User: The target is the bacterial Activator of Hsp90 ATPase homolog 1-like protein.

Target sequence: MTQEINKTVTISSPVSRVWEVLTNPELIKRWMLDTEINVTTDWQIGSSIIFKGSLEWTDFENKGTILQFEPEKIFQYNYWSTLSGLSDIPGNYIIVGFVLRPIAKQTALTLTLSNITDEITYKHLDFYWTVTLDVFKKLCES

Starting nanobody, numbered sequentially along the chain: DVQLQASGGGSVQAGGSLRLSCVASQNILTFSVLGWYRQVPGSQRERVALIIINVIKYAGSVEGRFTISRDNAKNSIYLQMNNLKPEDSAVYYCRAKNLGDYWGQGTQVTVSS

Structure prediction before any mutation:
Amino acid sequence: MTQEINKTVTISSPVSRVWEVLTNPELIKRWMLDTEINVTTDWQIGSSIIFKGSLEWTDFENKGTILQFEPEKIFQYNYWSTLSGLSDIPGNYIIVGFVLRPIAKQTALTLTLSNITDEITYKHLDFYWTVTLDVFKKLCES
Amino acid sequence: DVQLQASGGGSVQAGGSLRLSCVASQNILTFSVLGWYRQVPGSQRERVALIIINVIKYAGSVEGRFTISRDNAKNSIYLQMNNLKPEDSAVYYCRAKNLGDYWGQGTQVTVSS
Repeated sequence: MTQEINKTVTISSPVSRVWEVLTNPELIKRWMLDTEINVTTDWQIGSSIIFKGSLEWTDFENKGTILQFEPEKIFQYNYWSTLSGLSDIPGNYIIVGFVLRPIAKQTALTLTLSNITDEITYKHLDFYWTVTLDVFKKLCES
Repeated sequence: DVQLQASGGGSVQAGGSLRLSCVASQNILTFSVLGWYRQVPGSQRERVALIIINVIKYAGSVEGRFTISRDNAKNSIYLQMNNLKPEDSAVYYCRAKNLGDYWGQGTQVTVSS
């Protein structure tokens, strides 16, 4: 059985700014993790996307593929994490999606996570993204 | 705020065993790092055993002798310490980290030769 996470935040910032904060590797370092995180990708459908960071004395890697990339509209990728405790097989890849919709002077950002196969990962990601979306929103609005 | 209550320390002879417990005031599944650290007076606190999301890591000096575990229903993490040595004597602290960084009050382990 897989579980899904759906979260929507309204951001007092234009869609172009929200997109920049979402997809600029230098800005990603400011909201995604409290330690340095490095993103490597060509930002094209079908290309790899790799996040590298460290938690305590453990280096980790989230690696996957860009599934959708429509500037200022949709960014979706899948990934497998070295911290998952699962084997690196296609069935263990989580899908992360961001959909942006302009609303007057604001942006509605909807985050979706799917193909989450275990309760530990689900609870961790549910909490992580609740807090992280608030950090992201504040950075966009700054 | 998250509170962590550590217990289970004590005095044992070398070769003995102890089990440390740490109870969290909220759901431990929300933390990316759960674990045990130890400190001897005059030294920096050192990592002993960690659960990092779904991966377990041990300090080399304790691997094979110590086992970290968790009981999600009781919001608890444990450290089973077997074949204890005098150099394991320290105050042991549990830790839980997400964006916040929370520490237990410590529990003393004293291993006599």

Reply: Every structure described here, and every gain, loss or lack of change, is a computational estimate rather than a measurement.

User: What does the binder swap Leu99→Phe do in the first round?

Reply: It makes the nanobody more likely to bind, by the model. In the CDR3 loop, Leu99 touches only the target's Val131, whereas Phe99 also reaches Phe127 and Tyr128. The ring probably covers more of this aromatic, helical surface. Binder Asn54 also gains contact with target Ile120. This design becomes the parent sequence.

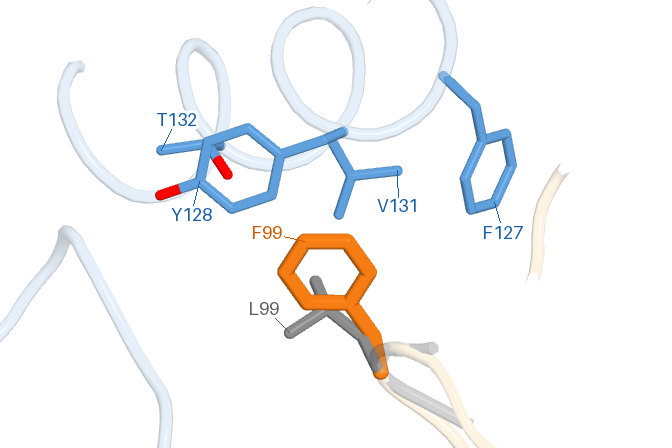
Leu99→Phe beside target Phe127, Tyr128 and Val131, with the old side chain gray, the new one orange and target residues blue. In every panel, a dashed line is a polar contact in that particular model; the description keeps to bonds found in a majority of the models.

User: What about Thr30→Ile + Ile53→Leu?

Reply: The model rates this pair more likely to bind, and both swaps join the parent sequence. Position 30 in CDR1 still meets target Phe127, and position 53 in CDR2 still meets target Leu83 and His124, while binder Asn54 loses its Ile120 contact. A closer nonpolar fit is plausible, but neither swap can be credited alone.

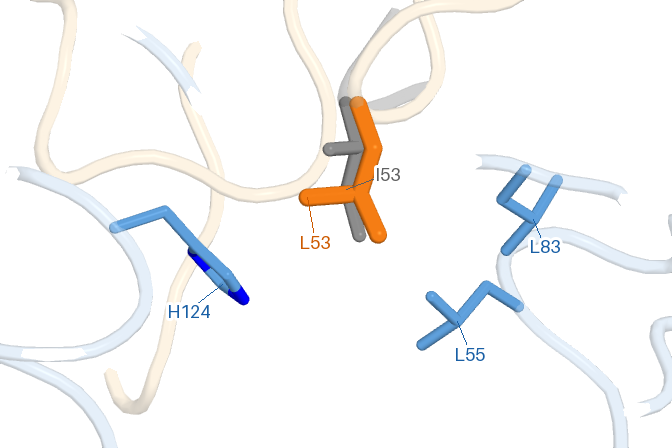
Ile53→Leu with target Leu55, Leu83 and His124.

User: And Ile30→Leu?

Reply: Binding is predicted to be less likely, so Ile30 stays. Both isomers rest against target Phe127, and the contacts do not explain the difference.

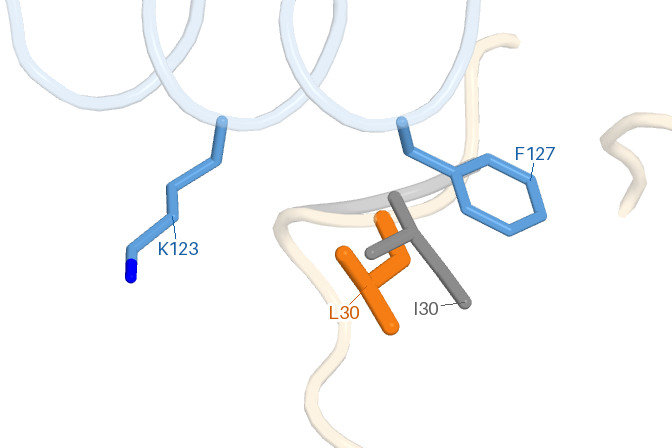
Ile30→Leu near target Lys123 and Phe127.

User: How does Ile52→Trp fare in CDR2?

Reply: It is far less likely to bind, by the model, and is dropped. Tryptophan keeps isoleucine's contacts with target Leu55, Thr58 and Leu83, adding Glu56 and a hydrogen bond to the Leu55 backbone. However, binder Leu53 loses touch with target Leu83, so the bulky ring may disturb its neighbor's fit.

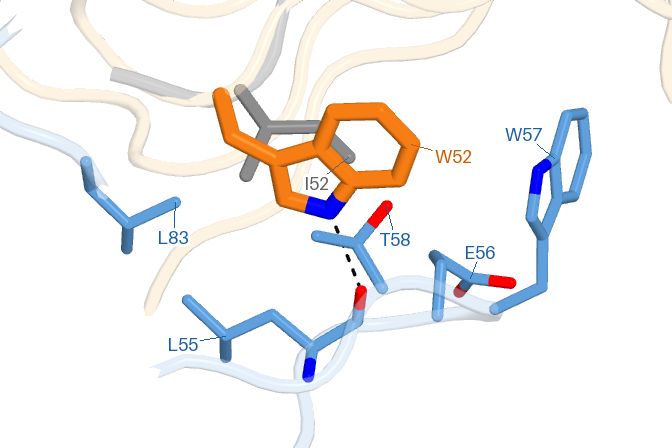
Ile52→Trp among target Leu55, Glu56, Thr58 and Leu83.

User: What happens with Ile30→Lys?

Reply: The model finds it less likely to bind, and the parent sequence stands. Lysine still lies against target Phe127, and binder Lys57 gains contact with target Thr58. A flexible, charged chain probably suits the Phe127 ring less well than compact isoleucine.

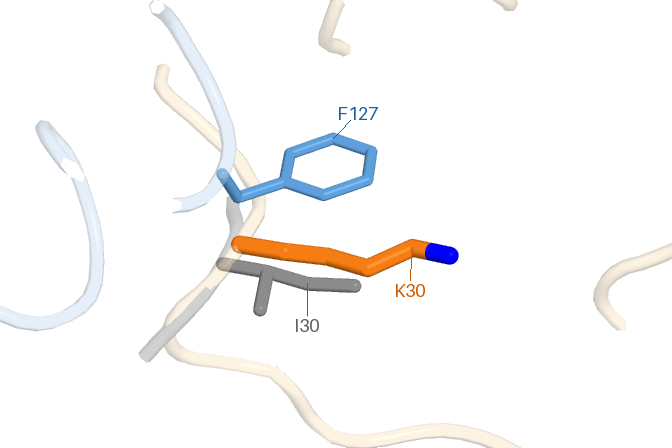
Ile30→Lys beside target Phe127.

User: What about Phe31→Gly, next door in CDR1?

Reply: This design is far less likely to bind in the prediction, so Phe31 remains. The phenylalanine only grazes target His124, yet with glycine the model cannot place the binder reliably. The ring may support the loop's shape.

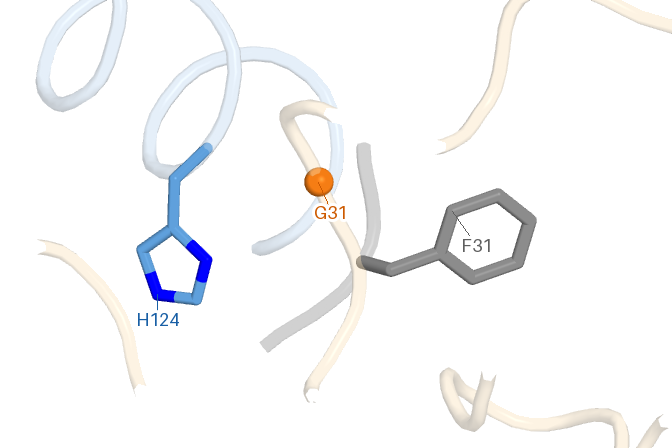
Phe31→Gly near target His124.

User: How does the round with Ile52→Trp + Asn54→Gln go?

Reply: By the model, binding becomes far less likely, and neither swap is kept. Asn54 in CDR2 hydrogen-bonds to target Thr121 and the Ser84 backbone, and its own backbone bonds to that of Leu83. The longer glutamine loses these bonds and simply touches Ser84 and Gly85. Trp52 adds contact with target Phe60, and binder Val33 with target Leu55. Trp52 already does badly alone, so glutamine's share is unclear.

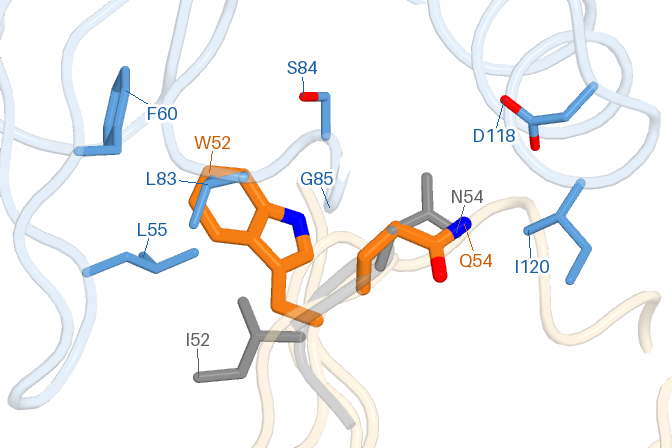
Ile52→Trp + Asn54→Gln with target Leu55, Phe60, Leu83, Ser84 and Gly85.

User: And Leu53→Ala + Asn54→His?

Reply: The pair comes out less likely to bind in the model and is set aside. Alanine keeps target Leu83 but no longer reaches His124. Histidine retains the backbone bond to Leu83, touches target Gly85 and Ile120, and trades the Ser84 and Thr121 hydrogen bonds for one to Asp118. Binder Lys97 also loses its salt bridge to target Asp34. Either swap could be responsible.

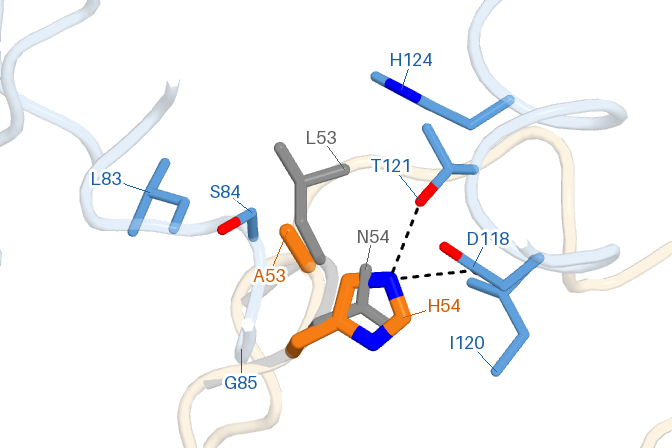
Leu53→Ala + Asn54→His with target Leu83, Ser84, Asp118, Thr121 and His124.

User: What does Asn54→Leu do alone?

Reply: It leaves the nanobody less likely to bind, by the model, so Asn54 stays. Leucine preserves the backbone bond to target Leu83 and touches Ser84 and Ile120, while binder Lys57 picks up target Thr58. A nonpolar side chain cannot hydrogen-bond to Ser84 or Thr121, which probably accounts for the decline.

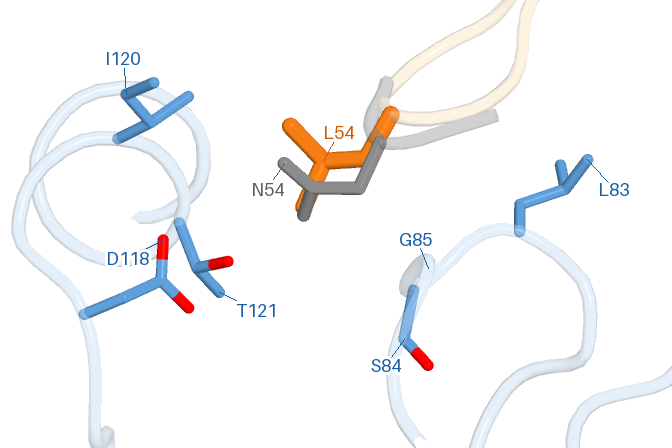
Asn54→Leu beside target Leu83, Ser84, Ile120 and Thr121.

User: And Asn54→Arg?

Reply: Arginine is also predicted less likely to bind and is not kept. It holds the backbone bond to target Leu83, touches Ser84 and Ile120, and forms a salt bridge with Asp118. That charge pair apparently cannot replace the short amide's hydrogen bonds to Ser84 and Thr121.

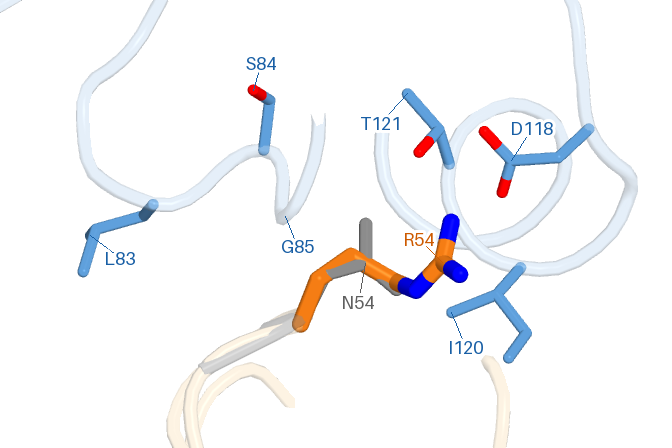
Asn54→Arg beside target Ser84, Asp118, Ile120 and Thr121.

User: Back in CDR3, what about Phe99→Met?

Reply: The model judges it less likely to bind, so Phe99 remains. Methionine keeps target Val131 and reaches Asp34, but gives up Phe127 and Tyr128. This supports the idea that a ring suits those aromatic neighbors.

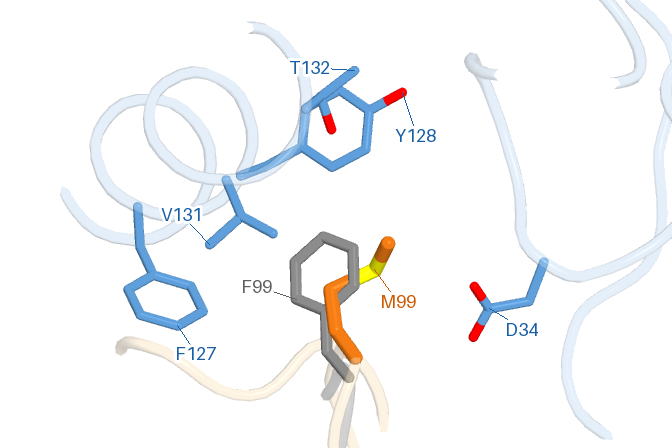
Phe99→Met with target Asp34, Phe127, Tyr128 and Val131.

User: How does Ile30→Trp compare?

Reply: It is less likely to bind than the parent sequence, by the model, and is discarded. The larger side chain touches target Phe127 and gains no new partner. Since leucine and lysine also fall short, isoleucine's particular shape may matter more than size or hydrophobicity.

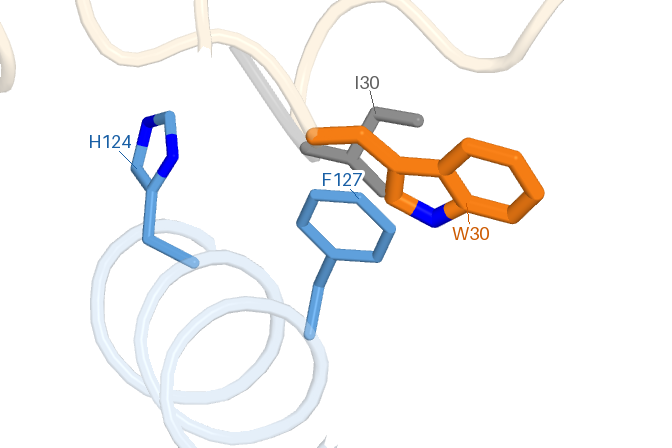
Ile30→Trp near target His124 and Phe127.

User: What comes of Asn54→Leu + Phe99→Tyr?

Reply: Together they make binding far less likely in the model, and neither carries forward. Leu54 again lacks the hydrogen bonds to target Ser84 and Thr121. Tyr99 keeps target Tyr128 and Val131 and hydrogen-bonds to Thr132, but loses Phe127. The drop exceeds that for Leu54 alone, suggesting that tyrosine adds a cost, perhaps because its hydroxyl shifts the ring.

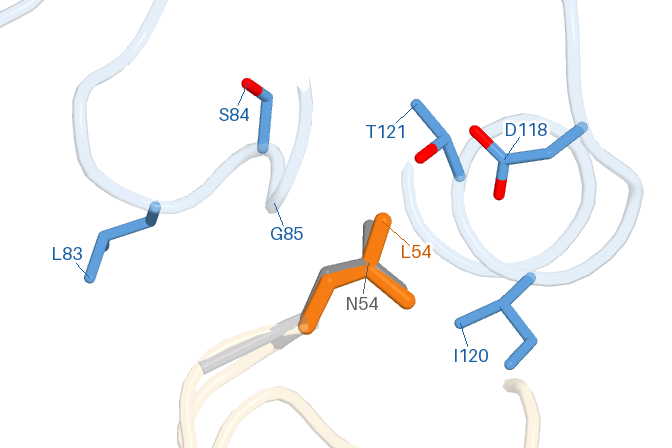
Asn54→Leu with target Leu83, Ser84, Ile120 and Thr121.

User: And Val55→Phe + Lys57→His in CDR2?

Reply: Far less likely to bind is the prediction, so the parent sequence is unchanged. Binder Val55 sits against target Leu83, while binder Lys57 only brushes target Thr58. After the swaps, the model finds no trustworthy arrangement of the complex, leaving the cause unresolved.

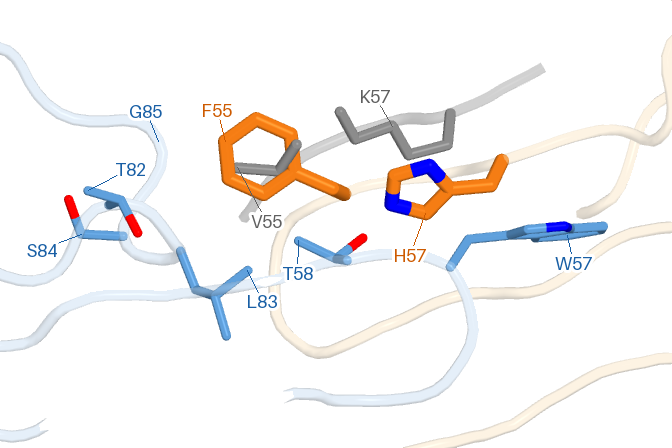
Val55→Phe + Lys57→His near target Trp57, Thr58 and Leu83.

User: What does Arg95→Tyr do in CDR3?

Reply: The design is about as likely to bind as before, by the model, and Arg95 is retained. Its salt bridge to target Glu56 gives way to a hydrogen bond and close contact from tyrosine, while binder Asp101 ends up near the like-charged Glu56. These effects may roughly cancel.

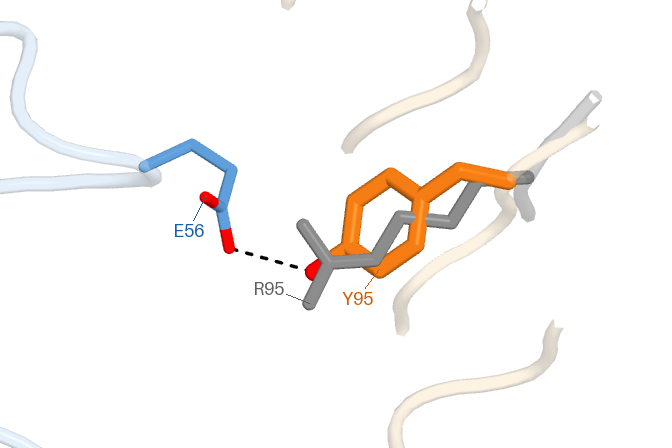
Arg95→Tyr beside target Glu56.

User: What about Leu29→Trp in CDR1?

Reply: With this swap the model finds binding more likely, and Trp29 enters the parent sequence. It keeps leucine's contacts with target Ile120 and Lys123 and adds a hydrogen bond from its backbone to His124. Binder framework residue Asn72 also meets Ile120. These gains seem to outweigh losing binder Lys97's salt bridge to target Asp34 and binder Asn98's contact with target Phe127.

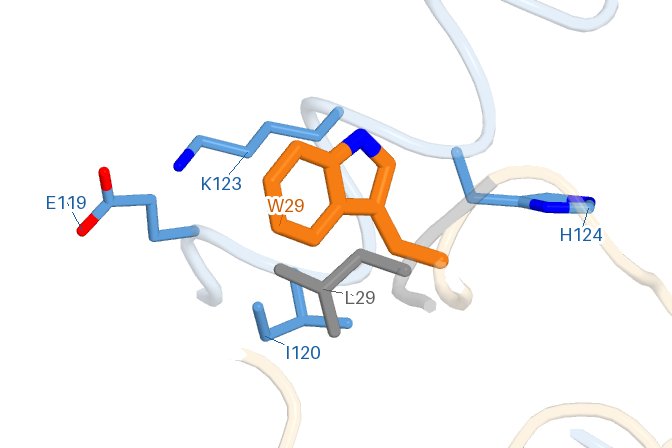
Leu29→Trp with target Ile120, Lys123 and His124.

User: And Phe31→Thr?

Reply: The nanobody becomes far less likely to bind, by the model, so Phe31 stays. Either residue only skims target His124, but Trp29's backbone bond and Asn72's contact disappear, although binder Asn98 regains target Phe127. As with glycine, removing the ring may cost CDR1 its support.

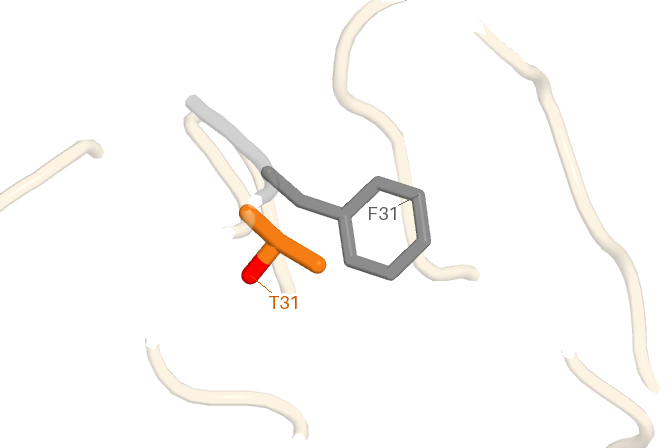
Phe31→Thr, with no target residue close enough to be drawn.

User: Which design is best overall?

Reply: The one carrying Leu29→Trp + Thr30→Ile + Ile53→Leu + Leu99→Phe. By the model, it is far more likely to bind than the starting nanobody, and its interface is predicted with confidence.

Final sequence: DVQLQASGGGSVQAGGSLRLSCVASQNIWIFSVLGWYRQVPGSQRERVALIILNVIKYAGSVEGRFTISRDNAKNSIYLQMNNLKPEDSAVYYCRAKNFGDYWGQGTQVTVSS

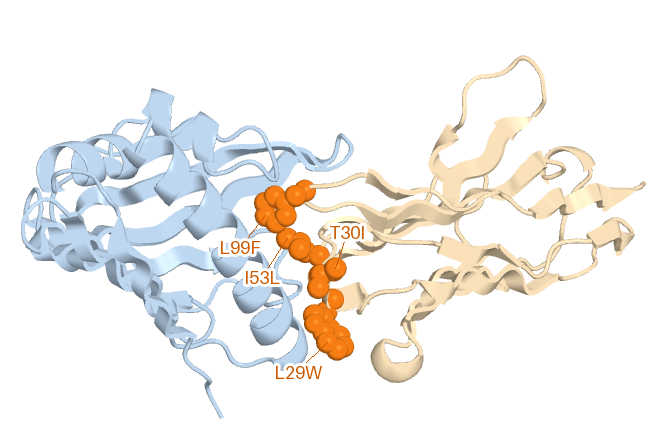
The whole final complex, with the target pale blue, the binder pale orange and side chains that differ from the start as orange spheres.

User: What does this target want from a binder?

Reply: The predictions favor well-fitted hydrophobic side chains along the target's helical surface: binder Trp29 against Ile120 and Lys123, binder Ile30 against Phe127, and binder Phe99 across Phe127, Tyr128, Val131 and nearby Leu33. Around target Leu83, they favor the binder's medium-sized aliphatic Ile52, Leu53 and Val55, with Asn54's short amide bonding to target Ser84 and Thr121.

Target Glu56 takes polar partners from binder Tyr37 and Arg95, with tyrosine at 95 doing about as well. Binder Arg47 and Leu50 cover target Trp57, though no round tests them.

The predictions argue against tryptophan at binder position 52, leucine, lysine or tryptophan at 30, methionine and probably tyrosine at 99, and Val55→Phe + Lys57→His together. They favor keeping Asn54 even when a replacement offers a salt bridge, and keeping Phe31 despite its slight contact with the target.